Tuning a nanobody against an archaeal RelE/ParE toxin

The target is an archaeal RelE/ParE family toxin from a type II toxin-antitoxin system.

Target sequence: MNYEVHLSSNAYSFLKRLEKGYRTRIIGKLEMLSREPYMKDVKKIAGRKESLFRVRVGPYRILYEVLEEKKVILVIKIDKRSRVYR

Starting nanobody, numbered sequentially: QVQLQESGGGLVQAGGSLRLTCALSERKFIPLALGWFRQPPGKEREFVASLGVLLDRTHYTDSVKGRFTISRDNAENTLYLQMNSLKTEDTAVYYCAAGGFGLNSGGTRFAYWGQGTQVTVSS

Computed backbone of the complex, before any changes:
Amino acid sequence: MNYEVHLSSNAYSFLKRLEKGYRTRIIGKLEMLSREPYMKDVKKIAGRKESLFRVRVGPYRILYEVLEEKKVILVIKIDKRSRVYR
Amino acid sequence: QVQLQESGGGLVQAGGSLRLTCALSERKFIPLALGWFRQPPGKEREFVASLGVLLDRTHYTDSVKGRFTISRDNAENTLYLQMNSLKTEDTAVYYCAAGGFGLNSGGTRFAYWGQGTQVTVSS
Repeated sequence: MNYEVHLSSNAYSFLKRLEKGYRTRIIGKLEMLSREPYMKDVKKIAGRKESLFRVRVGPYRILYEVLEEKKVILVIKIDKRSRVYR
Repeated sequence: QVQLQESGGGLVQAGGSLRLTCALSERKFIPLALGWFRQPPGKEREFVASLGVLLDRTHYTDSVKGRFTISRDNAENTLYLQMNSLKTEDTAVYYCAAGGFGLNSGGTRFAYWGQGTQVTVSS
């Protein structure tokens, strides 16, 4: 079963500004998540009602929610790992 | 939640042109795929065209290739379908749709649909 992948405005803008090489790699990871949203390299973020997860692509992180009822992945944020301390 | 509204349908003679517009309402999340479908009289809804938002990849059903063009504006709020060299077989209710990656069975799945706009092509 495949999930639909939707982007926040911030995630979309980040991807559009990103170099095409990394943009393509992140799109590839999103395609993998659409098939396996709970794949092995994903980390669940505790303390939320929603299913909130994190996955890496090179120097970047993808933060996303899984809406199981609609079979939708909502990509909340994509950013470099170093920005997590801001 | 994505809300979609089609416009631009109507009555046109064969050989003519129409441009359909789909307004995407303001929302928190941007879909990754946009598309047009149509439902001819007495038939099931069928795929017409799609556009991948991030890499601008387009796909068309064979019967409209070279005649129809899917596009969107730079602000991403409007999807278009330019329909040229219209034939009576193009008569249908046209729907715009939005979704993300849906790779099962070789296609993108569309979760959000407009209300439809009637296109009638007379001979």

Every structure and outcome here is computed, and none comes from a binding measurement.

The first mutant carries L103->Y and R109->A in CDR3, where L103 grazes target N2 and R109 grazes target N2 and E4. Predicted affinity is essentially unchanged, so the starting design remains the incumbent, the best so far. Y103 finds no steady partner and A109 only brushes target E4, suggesting that both positions are peripheral.

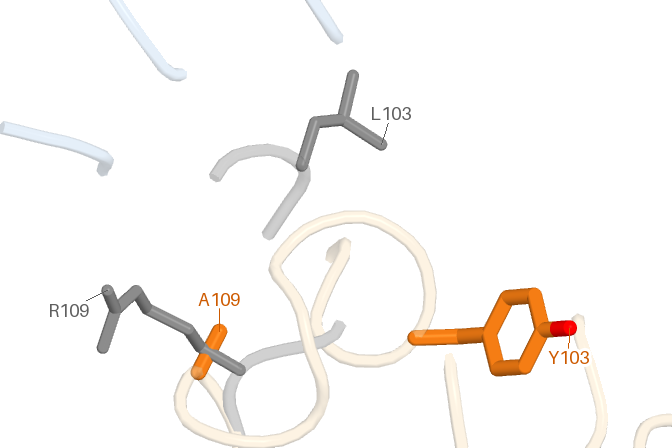
L103->Y and R109->A are overlaid on the new pose, with old side chains gray and new ones orange; target residues, blue in other close-ups, are too distant to appear. The close-ups each come from a single predicted structure, whose polar contacts are dashed; the text counts only contacts that most of the models share.

L54->V shortens a CDR2 leucine that rests against target L7, Y12, L15 and I27, while G106->S alters a CDR3 residue with no lasting contact. The result is a predicted gain, and this mutant becomes the incumbent. V54 lies against target L15, R23 and I27 and makes a backbone hydrogen bond to K16. Since S106 stays unengaged, the likelier explanation is that valine seats the loop better against this helical surface.

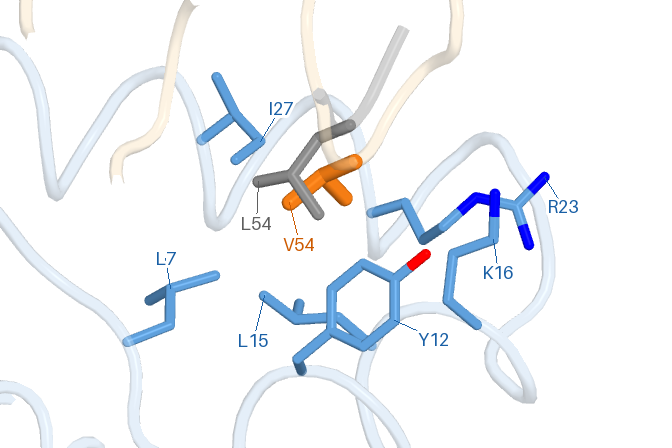
L54->V is shown with target L7, Y12, L15, K16, R23 and I27.

I30->W is paired with R109->N. In CDR1, I30 touches target Y12 and shares a backbone hydrogen bond with target L7; R109 skims target N2 and E4. The prediction puts this mutant level with the incumbent, which stays. W30 preserves both interactions, so the site appears to have room. Elsewhere, binder V54 and E76 gain contact with target Y12, but V54 loses its bond to K16.

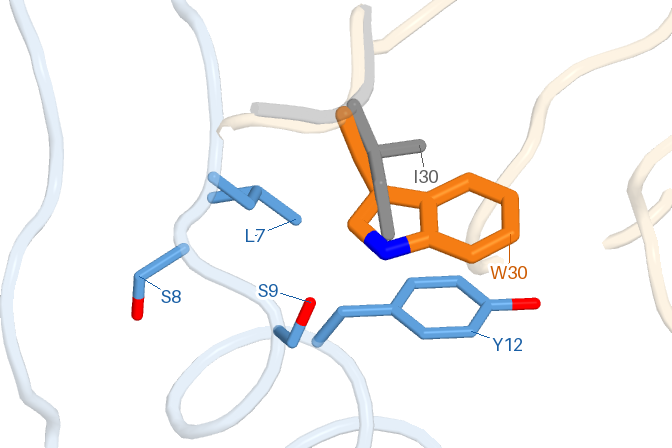
I30->W appears beside target L7, S8, S9 and Y12.

The next mutant combines I30->L, V53->F and R57->Y. Both I30 and the CDR2 residue V53 lean on target Y12, while R57 just reaches target T24. Predicted affinity falls. F53 contacts target Y12 and makes a backbone hydrogen bond to it, but L30 loses that ring, Y57 has no stable partner, and V54 trades its bond to target K16 for contact with Y12. The rearranged packing around the tyrosine may fit less well.

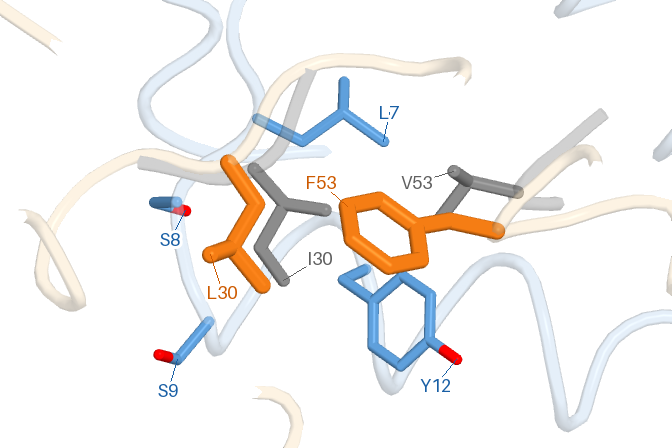
I30->L and V53->F are drawn with target L7, S8, S9 and Y12.

I30->M, beside target L7 and Y12, comes with F101->Y, which changes a CDR3 ring lying against target V5, L30, E31 and S34. The pair comes out behind in the prediction. M30 keeps the old contacts, whereas Y101 touches only target I27 and E31, and the backbone bond to target E4 passes from binder G100 to A111. The added hydroxyl probably displaces the ring from a partly hydrophobic site.

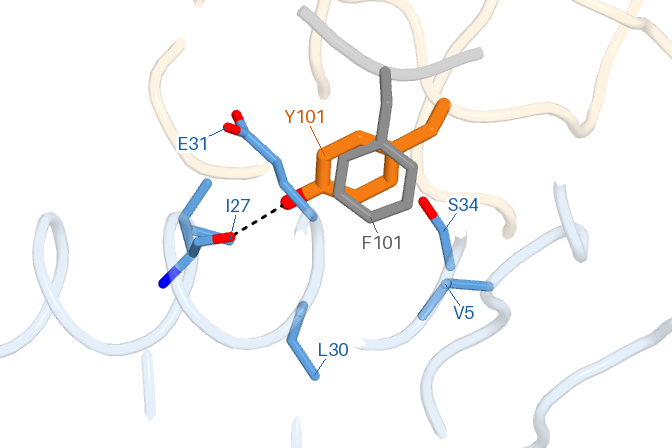
F101->Y is shown among target V5, I27, L30, E31 and S34.

F29->Y and L32->R alter CDR1 where it meets the target's strands: F29 covers target H6, L7, S8 and L74, and L32 covers V5 and L7. A large predicted loss follows. The mutant cannot be placed reliably, so its contacts are unknown. A charge forced against two aliphatic side chains is a plausible cause, though the tyrosine may contribute.

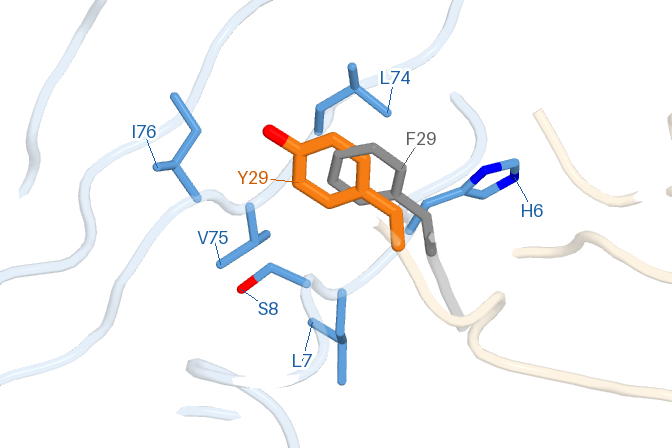
The site of F29->Y is shown with target H6, L7, S8 and L74.

L32->H, V53->I and F101->I are tried together. L32 contacts target V5 and L7, V53 contacts target Y12, and F101 spans target V5, L30, E31 and S34. The combination is expected to reduce affinity. No dependable model of the complex emerges, but a polar residue at 32 and a smaller one at 101 could both weaken the hydrophobic cover over target V5.

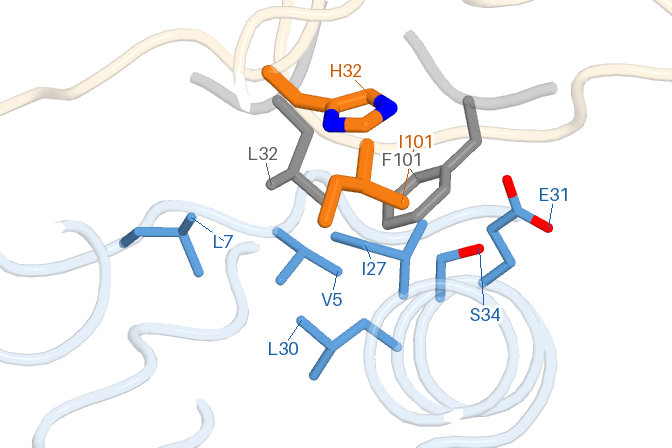
The sites of F101->I and L32->H appear with target V5, L7, I27, L30, E31 and S34.

Another mutant carries I30->V next to target L7 and Y12, L32->F next to target V5 and L7, and Y112->F where CDR3 meets target H6. Predicted affinity drops. All three positions keep their partners, and F32 adds target I27 and a backbone bond with V5, although binder L55 loses target R23. The contacts do not readily explain this result.

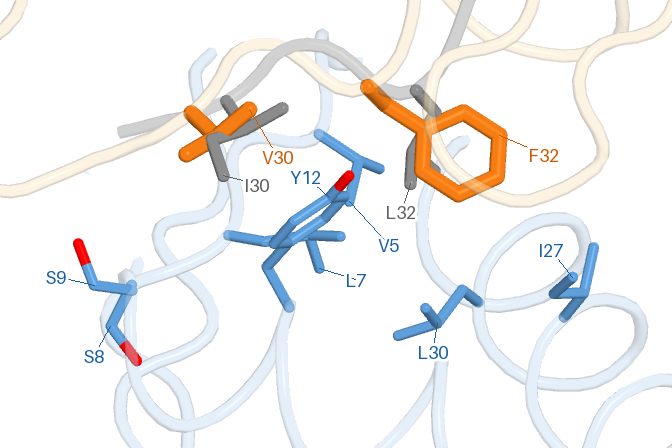
L32->F and I30->V are drawn near target V5, L7, Y12 and I27.

L55->W enlarges a CDR2 residue lying on target R23, T24 and I27, and F101->R replaces the ring beside target V5, L30, E31 and S34. This mutant trails the incumbent in the prediction. W55 loses target R23, while R101 touches target N2 and S34 and approaches the positively charged R35. Lost hydrophobic packing and charge repulsion are both likely costs.

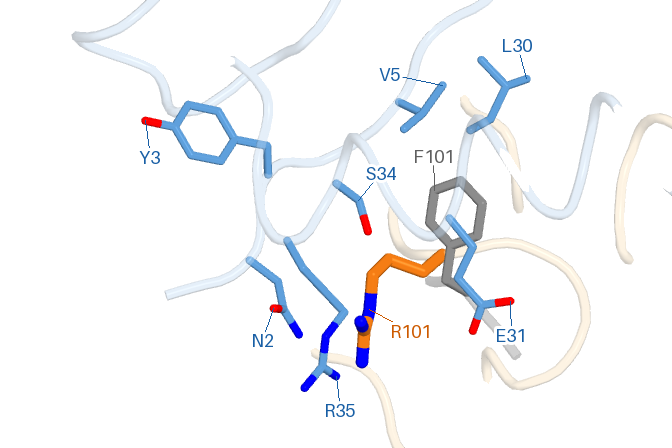
F101->R is shown with target N2, V5, L30, E31, S34 and R35.

G100->S and N104->S both fall in CDR3. G100 makes a backbone hydrogen bond to target E4, and N104 has no regular partner. Predicted affinity rises, and both mutations are carried forward. S100 keeps the original bond, nestles against target E4 and V5, and adds hydrogen bonds to E4 and the V5 backbone; binder Y112 also gains one to target H6. With S104 still unengaged, the benefit probably comes from a small hydroxyl satisfying polar groups along the strand.

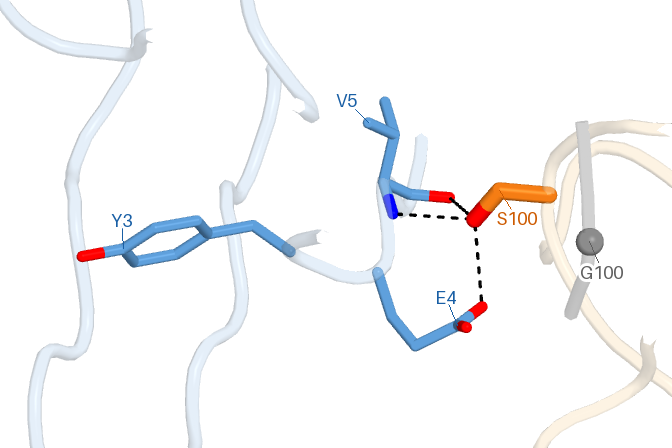
G100->S appears beside target Y3, E4 and V5.

K28->R, G52->S and G107->A place one mutation in each CDR. K28 lightly touches target L7, S8 and S9, and neither glycine has a steady contact. The predicted effect is neutral, and the incumbent stands. The new residues engage the target no more than the old ones, which may explain the result, though binder F29 loses contact with target L7.

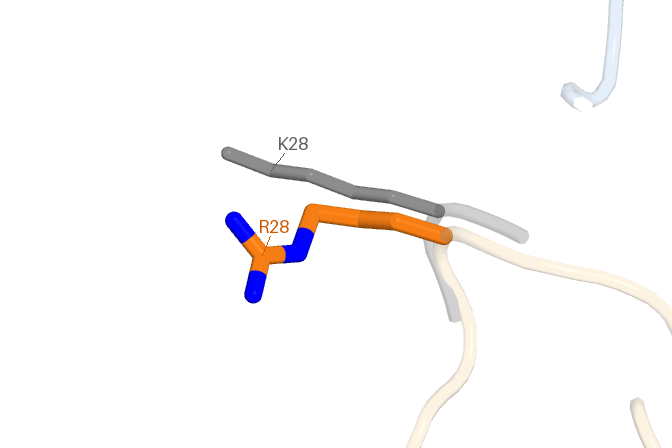
K28->R is shown with no target residue near enough to draw.

K28->R and G107->A return, now with F110->W in CDR3. Of the old residues, only K28 brushes the target, at L7, S8 and S9. This trio comes out ahead in the prediction and becomes the incumbent. W110 makes no persistent contact, but binder F101 gains target I27, while binder N74 loses a hydrogen bond to target Y12. Comparison with the preceding mutant suggests that tryptophan helps indirectly, perhaps by shaping CDR3, although that mutant also differs at position 52.

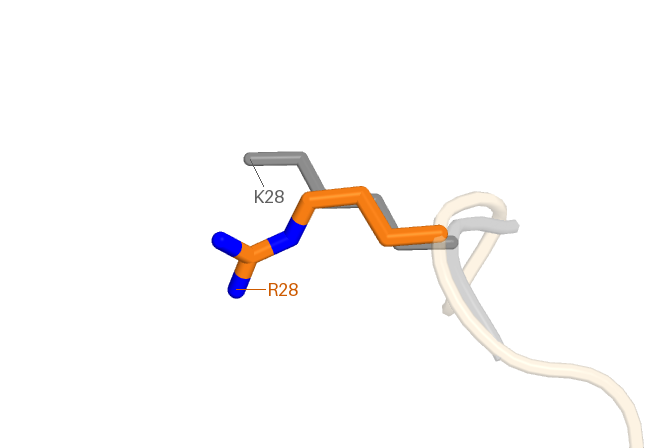
K28->R is drawn in this mutant, again without nearby target residues.

F29->Q removes the ring covering target H6, L7, S8 and L74, and is joined by G52->S, at a position without steady contact. The pair is expected to enhance affinity, and both are kept. Q29 lies against target H6 and hydrogen-bonds to it, binder I30 gains packing against target L7, and S52 remains unengaged. A directed polar interaction may suit the histidine better than broad aromatic contact.

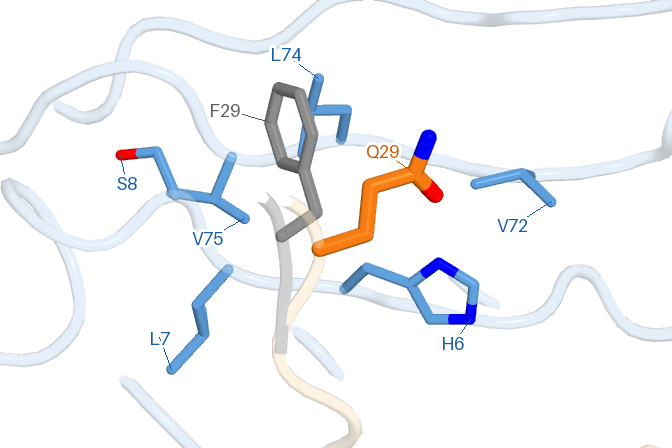
F29->Q is shown with target H6, L7, S8 and L74.

P31->Q, V54->Q and F101->Y add polar groups to all three CDRs. P31 grazes target V5 and H6, V54 sits against target L15, R23 and I27 and bonds to K16, and F101 spans target V5, I27, L30, E31 and S34. Predicted affinity falls sharply. There is no trustworthy pose to inspect, but polarity in two largely hydrophobic sites is a reasonable suspect, consistent with the earlier mutant containing Y101.

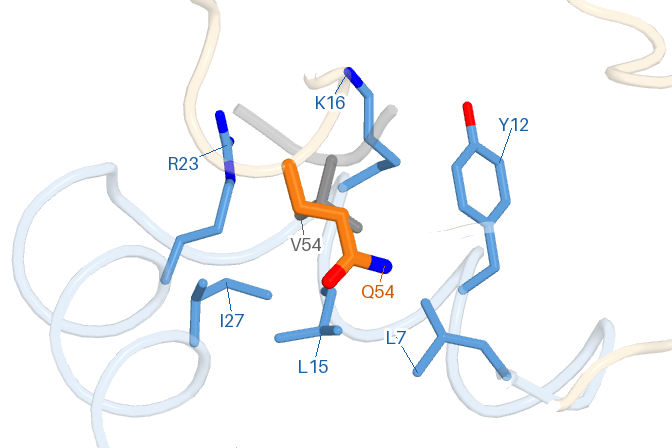
V54->Q is laid onto the incumbent's pose near target L15, K16, R23 and I27.

L32->H, over target V5 and L7, is now combined with D56->T, which replaces a CDR2 aspartate salt-bridged to target K16. The mutant comes out far behind in the prediction, and its position on the target is uncertain. Threonine cannot supply the charge pair, and histidine probably suits the aliphatic patch poorly; their shares cannot be separated.

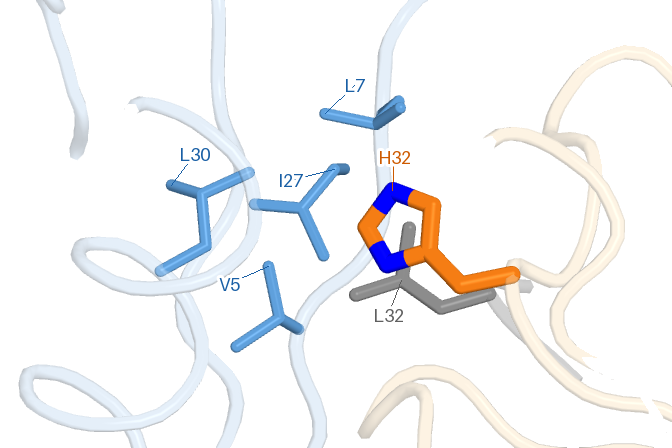
The site of L32->H appears with target V5, L7, I27 and L30.

I30->V, P31->D and S100->Q all border the target's first strand. I30 holds target L7 and Y12, P31 skims target V5 and H6, and S100 hydrogen-bonds to target E4 and V5. The predicted loss is large, and no reliable pose is found. Glutamine may be too long to reproduce serine's bonds, while aspartate removes proline's rigidity and adds a charge.

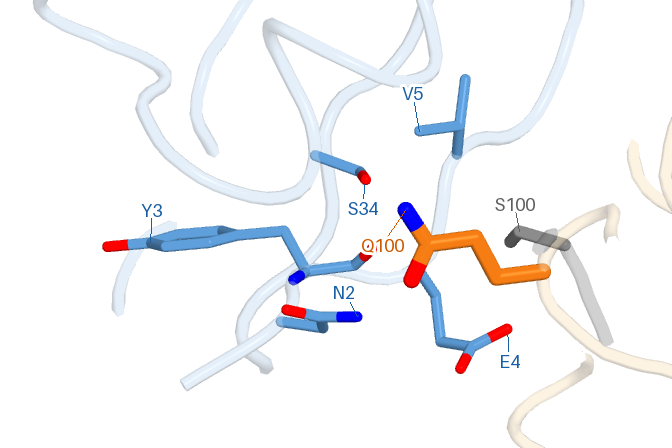
S100->Q is laid onto the incumbent's pose beside target N2, Y3, E4, V5 and S34.

Q29->F restores the original ring, alongside V53->I and R57->T. Q29 hydrogen-bonds to target H6, V53 touches target Y12, and R57 has no steady partner. Predicted affinity declines. F29 contacts target H6, L67 and L74 without the hydrogen bond, and new backbone bonds from binder I53 to target K16 and binder V54 to target R23 apparently do not compensate. This supports a preference for glutamine at 29 without isolating it.

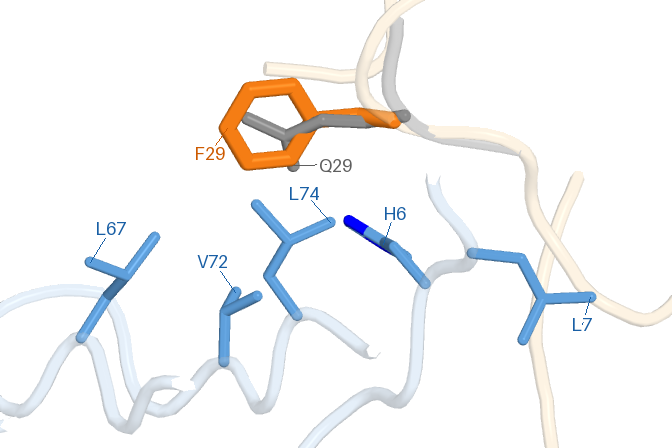
Q29->F is shown with target H6, L7, L67, V72 and L74.

The best design overall is the incumbent carrying K28->R, F29->Q, G52->S, L54->V, G100->S, N104->S, G106->S, G107->A and F110->W. It shows a large predicted gain over the start, and its interface is modelled with confidence.

Final nanobody: QVQLQESGGGLVQAGGSLRLTCALSERRQIPLALGWFRQPPGKEREFVASLSVVLDRTHYTDSVKGRFTISRDNAENTLYLQMNSLKTEDTAVYYCAAGSFGLSSSATRWAYWGQGTQVTVSS

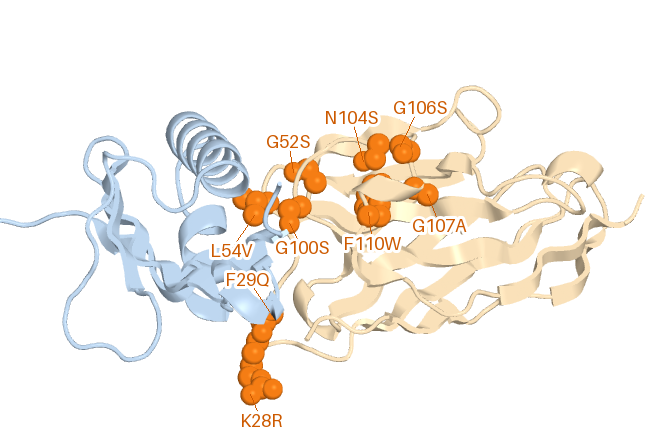
The final complex shows the target in pale blue and the binder in pale orange, with side chains that differ from the start as orange spheres.

Along the target strand from E4 to L7, the predictions favor well-placed hydrogen bonds flanked by aliphatic packing. On the binder, this means a small hydroxyl at 100 for target E4 and V5, glutamine at 29 and tyrosine at 112 for target H6, and leucine at 32 over target V5 and L7. Binder position 30 pairs with the backbone of target L7 and keeps that bond with several hydrophobic side chains.

Against the target's helices, the predictions favor compact hydrophobic residues in CDR2: V53 on target Y12, and V54 and L55 around target R23 and I27, with acidic D56 facing target K16. Phenylalanine at 101 bridges strand and helix. The changes to avoid, each seen only in combination, are polar, charged or bulkier residues at 32, tyrosine, isoleucine or arginine at 101, glutamine at 54 or 100, and removal of the negative charge at 56.